# Side-chain swaps in a nanobody against bacteriophage lambda head decoration protein D

Target, bacteriophage lambda head decoration protein D from Rhodospirillales: MSQLPRVFEESFVPDKLIAGNTQIVTSNETLLSGQNLKRGAVVGKITASGKVTLSASAASDGSQTPYGVLLDDYDATAGDLANCGVLVQAEVNERALILGAGHTLASVKAAFRALGIFVKPSNPA

Starting nanobody, numbered sequentially along the chain: QVQLVESGGGLVQPGGSLRLSCAASGFTSDIQGMAWFRQAPGKEREGVSWLNTDNGKTTYVDSVKDRFTISRHNANNTVYLQMNMLKPEDTAIYYCAAGYAYFNGNRPELYQYWGQGTQVTVSS

The predicted pose of the binder on its target:
């Protein structure tokens, strides 16, 4: 009988990663092979190679320290993937972040504050 | 919260087969990767097989390629590892792991959730 346009609107969720009006700074990074990561993944930088990977607190190669946030979905499962967009300065929505093992929202907020990435509380829908 | 429980381990002769199961509860759509790791006595934990839960892609470490098969049964939220042509060097505790992203390398630090393990022993 009636159409439900609002169901259609609920099926599209706008980009919730960017949470403010501050200047956004991005960096092009090489995503280490073997990963399929989604927008919002918190990445660290491997000191020896300069490549990025999902940040896990138990890593020992430098990537345990959060570096930035992936801007898009990237599939590096077949090999290293160059030119991946990483937010290195922005205001980001905490609910949009995908955290690696051992990290918490608190630990990432602390690491990101010194980098110019500000993690803001989630907004109600 | 995600909880993983392995089963199906045991003692088997060389050349034999075992099927390991990993029953997952509390699984959410945010889980993107599941994997089997193993740890032999006195050795580091190593990755064996990986499954991307979004697209079903599977990968294997070279030493088990063509002998092991990872699969998932969506109806009961269980991941399997079919192990054929078993060798004494496959003897290890096998662990199921899950995480919020897909990886296909020996990087156990990247996985959020782990089972307690199931022993596989391949001996005459």
């Amino acid at each position: 009988m009636s159409q439900l346009p609002r169901v259609f609107e609920e099926s599209f969720v706008p980009d919730k990663l960017i949470a403010g009006n501050t200047q956004i700074v991005t960096s092009n990074e090489t995503l280490l092979s073997g990963q399929n990561l989604k927008r919002g993944a918190v990445v660290g930088k491997i000191t020896a190679s300069g490549k990025v990977t999902l940040s896990a607190s138990a890593a020992s190669d430098g990537s345990q320290t959060p570096y930035g946030v992936l801007l898009d979905d990237y599939d590096a499962t077949a090999g290293d993937l160059a030119n991946c967009g990483v937010l290195v300065q922005a205001e980001v929505n905490e609910r949009a972040l995908i955290l690696g093992a051992g990290h918490t929202l608190a630990s990432v907020k602390a690491a990101f504050r010194a980098l110019g990435i500000f993690v803001k509380p989630s907004n109600p829908a | 919260q995600v909880q993983l429980v392995e089963s199906g381990g045991g003692l088997v002769q060389p050349g034999g087969s075992l099927r390991l199961s990993c029953a997952a509860s509390g699984f959410t759509s945010d889980i993107q990767g599941m994997a089997w790791f193993r740890q032999a006595p006195g050795k580091e934990r190593e990755g064996v097989s990986w499954l991307n839960t979004d697209n079903g892609k599977t990968t294997y470490v070279d030493s088990v390629k063509d002998r092991f098969t990872i699969s998932r049964h969506n109806a009961n939220n269980t991941v399997y590892l079919q192990m054929n042509m078993l060798k004494p060097e496959d003897t290890a505790i096998y662990y199921c792991a899950a995480g919020y992203a897909y990886f296909n390398g020996n990087r156990p630090e990247l996985y959020q959730y782990w089972g307690q393990g199931t022993q596989v022993t391949v001996s005459s």

Every structure and binding outcome described here was computed rather than measured.

## 1. R107K

The predicted affinity fell with R107K. In the nanobody's CDR3 loop, R107 had rested against target T53 and hydrogen-bonded to it. Lysine gave up those contacts and formed a salt bridge with target D61. Since the positive charge was preserved, arginine's longer reach and flat guanidinium group were probably what suited this site. The starting design remained the running best.

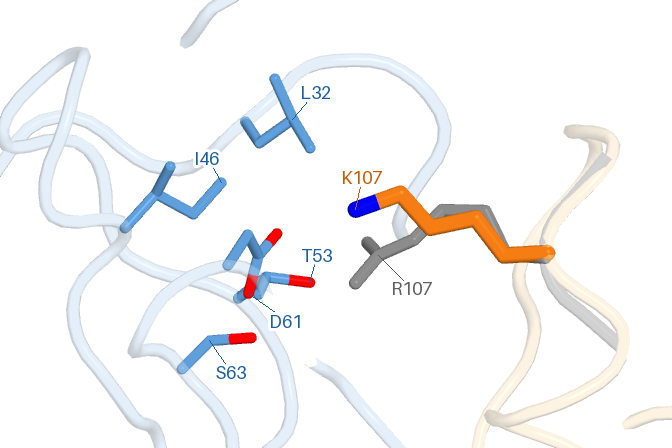
R107K with target L32, I46, T53, D61 and S63, showing the old side chain in gray, the new in orange and target residues in blue. Dashes in these pictures mark polar contacts in a single prediction; the discussion ignores those that don't recur across predictions.

## 2. Y102Q

The modelled interaction with the target suffered in the Y102Q variant. Y102, in CDR3, had made a backbone-to-backbone hydrogen bond with target N36 while lying against N36 and T77. Glutamine kept the N36 contacts but lost T77, suggesting that the broad ring was needed to span the two. Elsewhere, nanobody Q112 lost its hydrogen bond to the backbone of target L99.

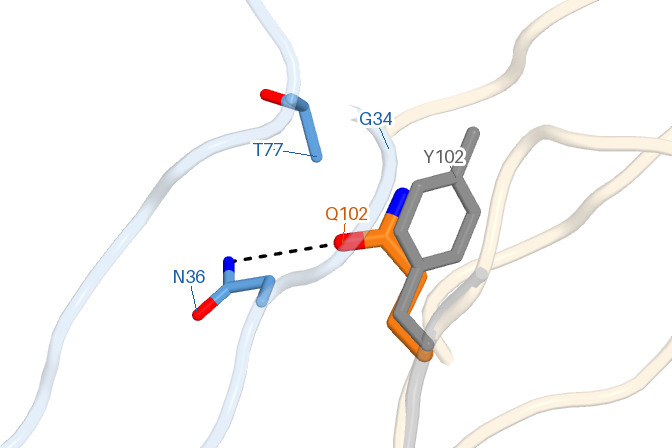
Y102Q with target G34, N36 and T77.

## 3. E109L

E109L greatly weakened predicted binding. The CDR3 glutamate had sat against target A58 and A59, whereas leucine reached only A58. A hydrophobic side chain might seem a natural partner for alanines, but branched leucine may have fitted this loop less well. That small change in contact did not fully explain so large a loss.

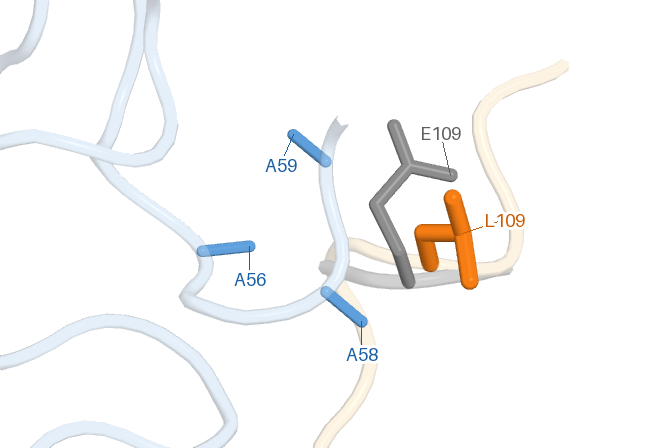
E109L with target A56, A58 and A59.

## 4. Q32E

With Q32E, predicted binding improved. Q32, in CDR1, had simply leaned on target K38, and glutamate turned that contact into a salt bridge. The two side chains are nearly the same shape, so the gain probably came from placing a negative charge beside the lysine without demanding extra room. The Q32E design became the running best.

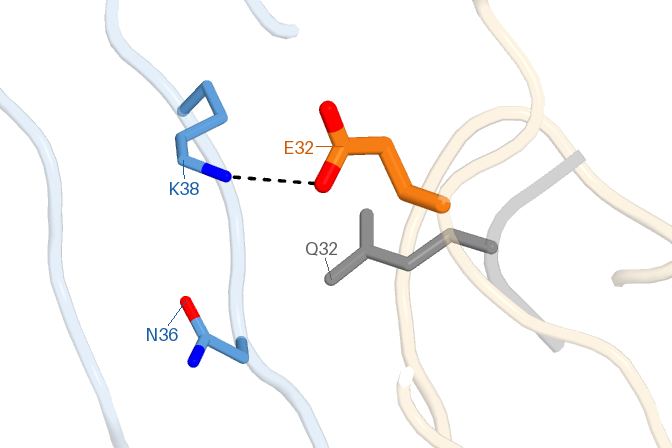
Q32E with target N36 and K38.

## 5. D30M

Checked in silico, D30M looked like a major downgrade. Neither residue at this CDR1 position held a steady contact with the target, and nanobody F103 even gained one with target L37. The contacts therefore left the loss unexplained, although aspartate may have helped to shape the loop.

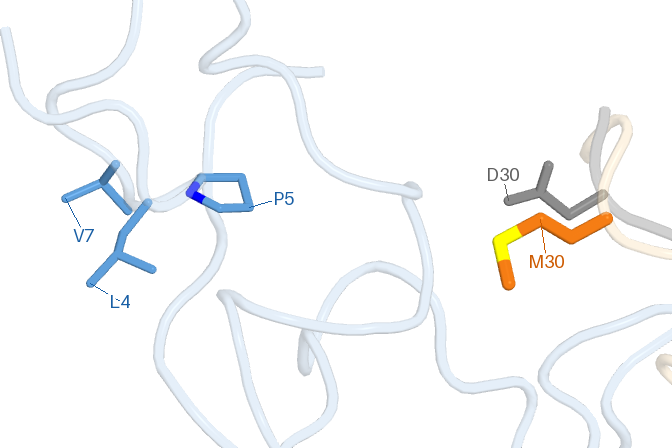
D30M with target L4, P5 and V7.

## 6. D54F

The D54F variant, set against the running best, was predicted to be a much weaker binder. D54, in CDR2, had formed a salt bridge with target K38, which phenylalanine only grazed. Read alongside Q32E, this suggested that the lysine favored acidic partners and that a bulky neutral ring could not stand in for one.

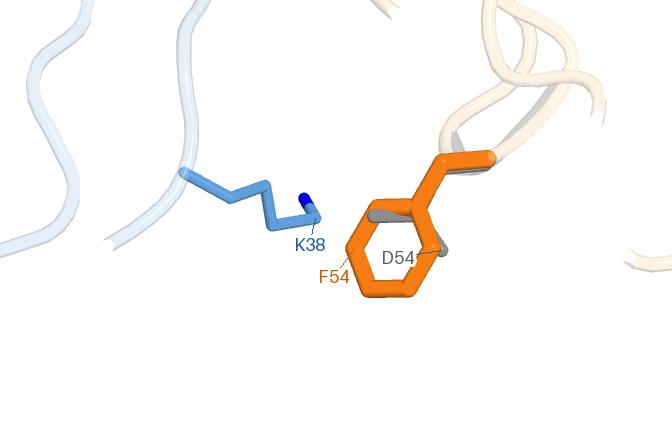
D54F with target K38.

## 7. Y102N

Computed affinity dropped sharply for Y102N. Tyrosine's backbone hydrogen bond to target N36 disappeared, along with its packing against N36 and T77, and asparagine merely brushed target G34 and Q35. Added contact between nanobody E32 and target K38 did not compensate. Backbone bonds can depend on the side chain: the ring probably helped seat this stretch of CDR3, which glutamine had managed in part and the shorter asparagine could not.

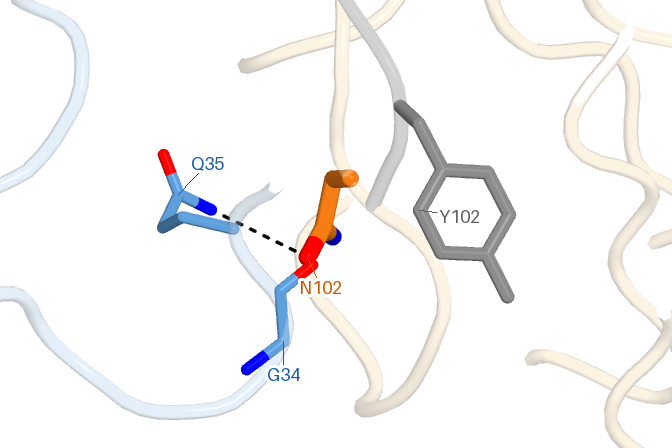
Y102N with target G34 and Q35, the old binder laid onto the new pose.

## 8. E109L

The predicted interaction suffered badly when E109L was repeated, now alongside Q32E. In this running best, E109 only skimmed target A56, A58 and A101, yet the leucine variant could not be placed reliably on the target. Such light contacts did not account for the loss. Glutamate's charge or its preference for water may have supported the CDR3 conformation.

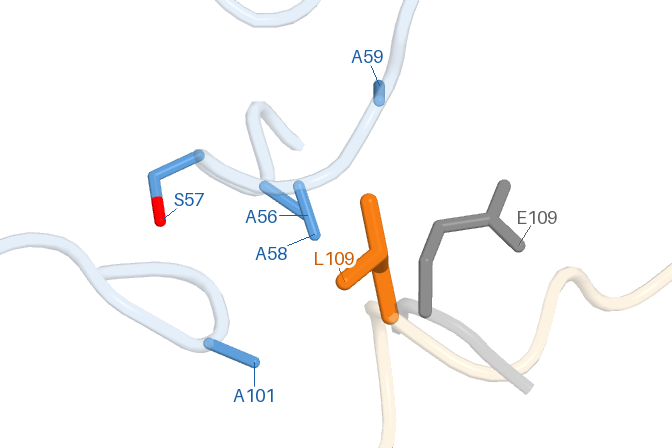
E109L laid onto the earlier design's pose, with target A56, S57, A58, A59 and A101.

## 9. F27L

F27L weakened modelled binding by a wide margin. Neither side chain at this CDR1 position engaged the target consistently, so the contacts offered no explanation. An aromatic residue here often tucks into the body of a nanobody and braces the loop, a role that the smaller leucine might have filled poorly.

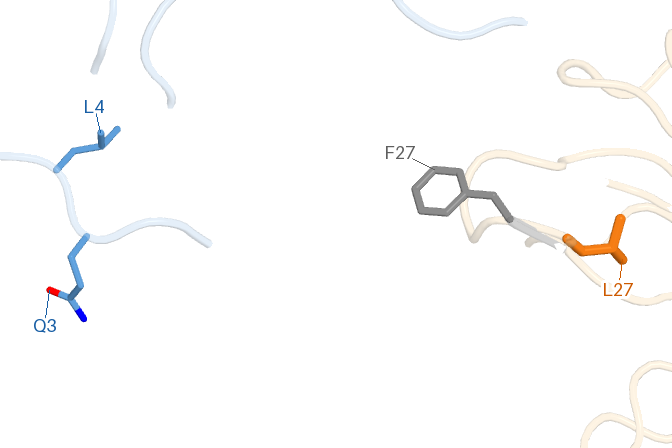
F27L with target Q3 and L4.

## 10. S29A

With S29A, predicted binding held about steady. This CDR1 position had no lasting contact with the target before or after the swap, and serine's hydroxyl appeared dispensable. With no clear gain, the running best kept S29.

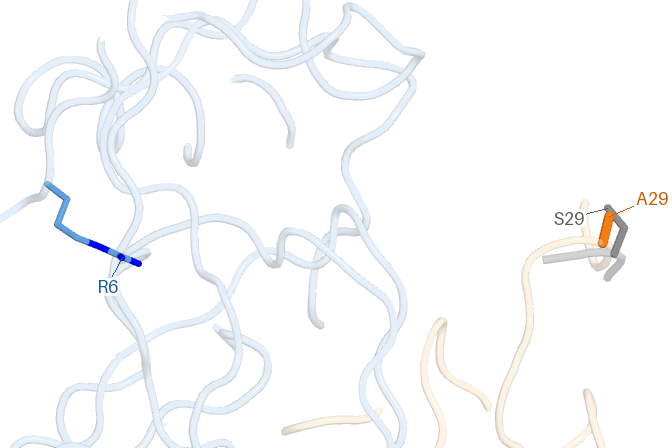
S29A with target R6.

## 11. F27Y

Checked in silico, F27Y looked like a wash. Tyrosine, like phenylalanine, made no stable target contact. Its tolerance, where leucine had been costly, fitted the idea that an aromatic ring supported CDR1 from within. The swap was not carried forward.

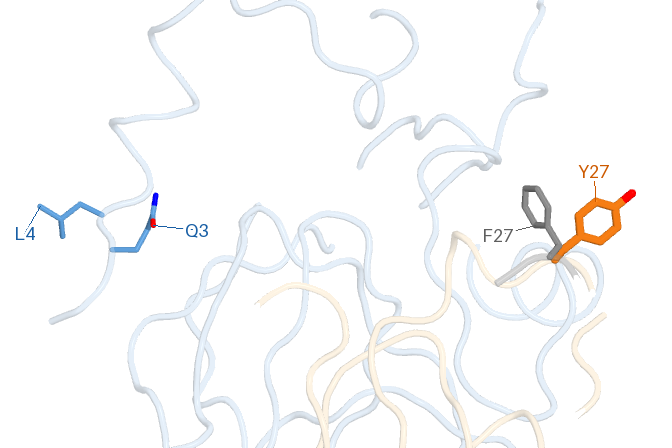
F27Y with target Q3 and L4.

## 12. S29D

Set against the running best, the S29D variant was a roughly equivalent binder in the prediction. Aspartate found no steady partner on the target, just as serine had found none, and S29 stayed. The contrast with Q32E suggested that extra negative charge paid off when it had a specific partner to pair with.

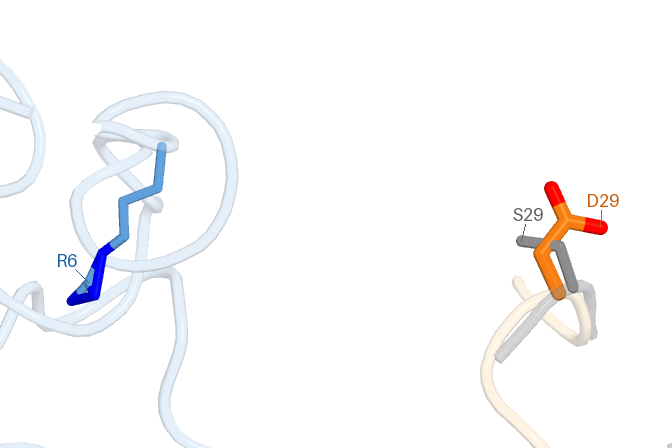
S29D with target R6.

## 13. F27M

Expected affinity declined with F27M. Again, neither residue had a persistent target contact to explain the outcome. Methionine cost less than leucine had, perhaps because its flexible chain adapted better to the space left by the ring. Of the replacements tried here, only aromatic tyrosine matched phenylalanine.

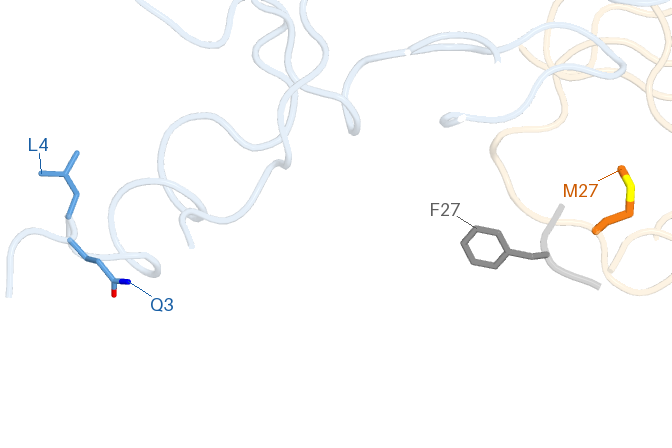
F27M with target Q3 and L4.

## 14. G105H

The modelled interaction with the target benefited from G105H. Lacking a side chain, G105 in CDR3 had made only glancing contact with target G34. Histidine settled against both S33 and G34. Its flat, polar ring plausibly suited a loop whose small residues leave the backbone accessible. The design carrying Q32E and G105H became the running best.

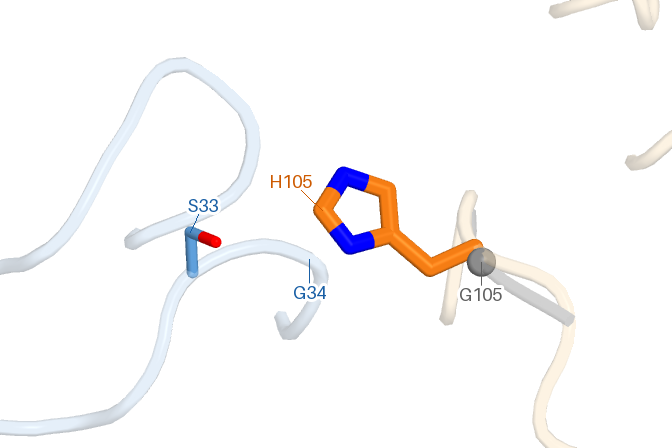
G105H with target S33 and G34.

## 15. L110I

L110I severely weakened predicted binding. L110, in CDR3, had lightly touched target T53, L54, A56 and A101, and the isoleucine variant yielded no trustworthy bound arrangement. Those faint contacts did not explain the size of the effect. Isoleucine has the same volume as leucine but branches closer to the backbone, which may have disturbed the loop.

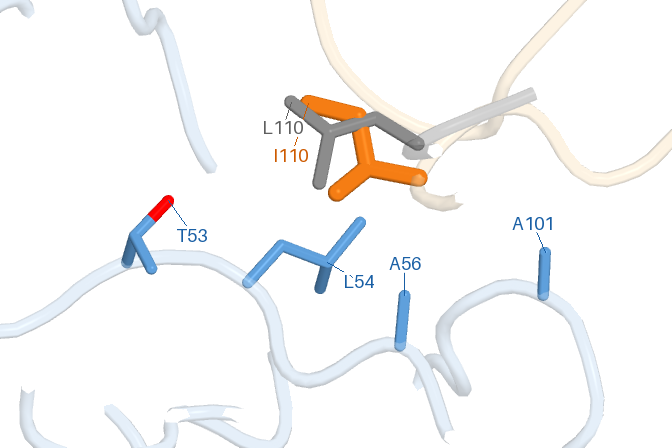
L110I with target T53, L54, A56 and A101.

## 16. R107Y

With R107Y, computed binding became far weaker. Arginine had both packed against and hydrogen-bonded to target T53, in a strand. The variant's position on the target was too uncertain for new contacts to be read. A rigid ring apparently could not reproduce arginine's reach and bonding geometry, which even lysine had failed to match.

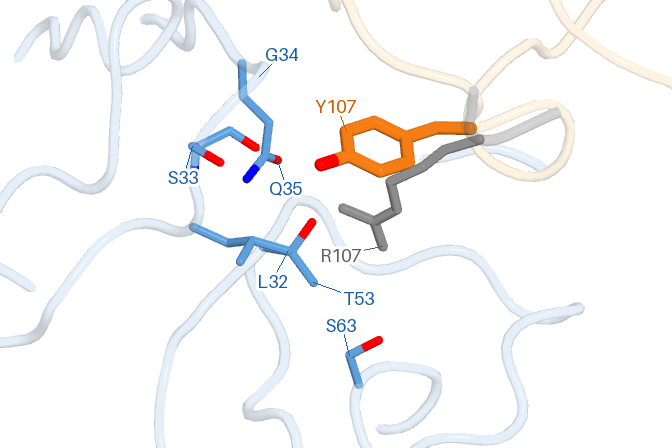
R107Y laid onto the earlier design's pose, with target L32, S33, G34, Q35, T53 and S63.

## 17. N104L

In silico, N104L looked like a steep downgrade. Leucine preserved this CDR3 position's backbone hydrogen bond to target G34 and its packing against G34 and T77, but lost asparagine's hydrogen bond to the T77 backbone. Nanobody F103 gained contact with target L37 without rescuing the variant. The likely lesson was that a nonpolar side chain of similar size could fill the space while leaving a polar backbone group unsatisfied.

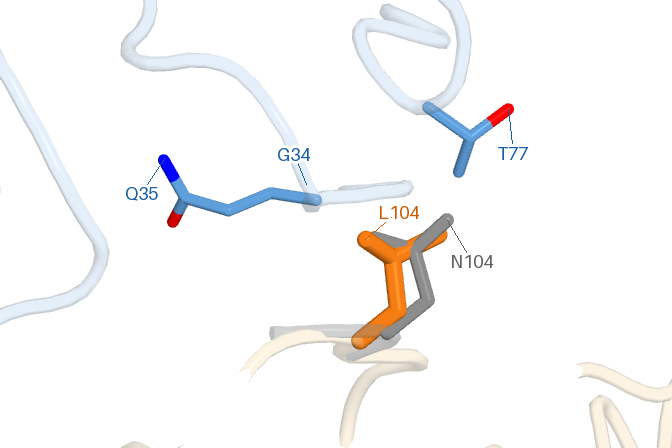
N104L with target G34, Q35 and T77.

## 18. F103L

The F103L variant was predicted to bind much more weakly than the running best. F103, in CDR3, had spanned target Q35 and L54, whereas leucine retained only Q35. Nanobody R107 also stopped packing against target T53, and a hydrogen bond gained between nanobody K57 and target T77 did not make up the difference. The larger ring probably bridged the target's loop and strand, helping nearby contacts stay in place.

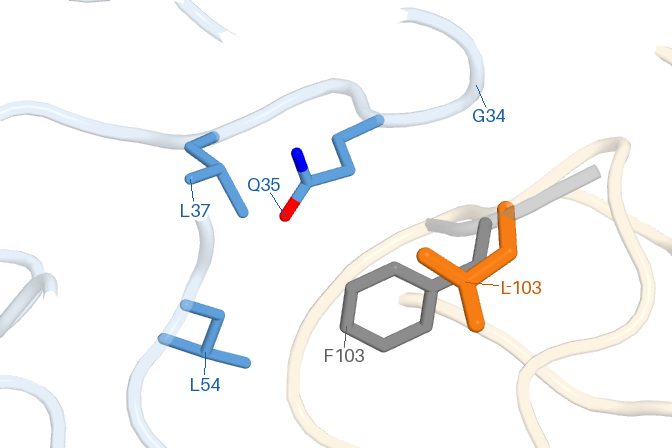
F103L with target G34, Q35, L37 and L54.

## The resulting design

The best design overall carried Q32E and G105H. It was predicted to bind far better than the starting nanobody, and its interface was modelled with confidence.

Final sequence: QVQLVESGGGLVQPGGSLRLSCAASGFTSDIEGMAWFRQAPGKEREGVSWLNTDNGKTTYVDSVKDRFTISRHNANNTVYLQMNMLKPEDTAIYYCAAGYAYFNHNRPELYQYWGQGTQVTVSS

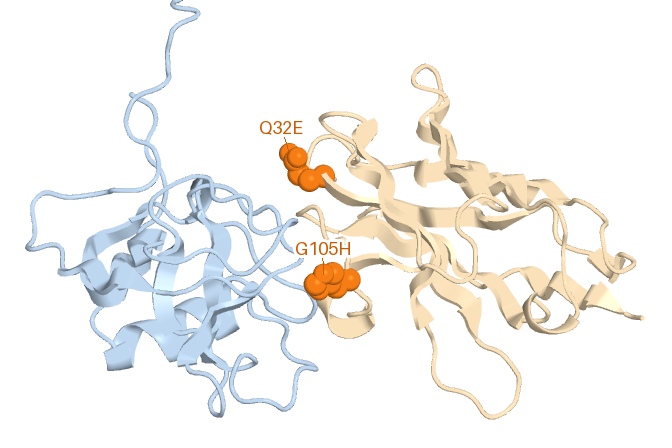
The whole final complex, with the target in pale blue, the nanobody in pale orange and the swapped side chains E32 and H105 as orange spheres.

## What this target wants from a binder

The predictions favored acidic side chains around target K38, supplied by nanobody E32 and D54, together with a CDR3 that lay closely along target S33 to N36. Within that CDR3, Y102 and N104 paired backbone to backbone with target N36 and G34. Their side chains mattered too: an aromatic ring at 102 to reach target T77, and a polar amide at 104 to bond with the T77 backbone.

The models also favored phenylalanine at nanobody position 103 to span target Q35 and L54, histidine over glycine at 105 to cover target S33 and G34, and arginine at 107 to engage target T53. Nanobody Q112 rested on target A101 and hydrogen-bonded to the G102 backbone, though no swap tested it.

The predictions argued against shrinking the CDR3 aromatics, replacing R107 even with lysine, or putting hydrophobic residues in place of nanobody D30, D54, N104 or E109. They also favored keeping an aromatic ring at nanobody position 27 and leucine at 110. S29 tolerated both swaps tried, but having little contact with the target was otherwise a poor guide to which residues were safe to change.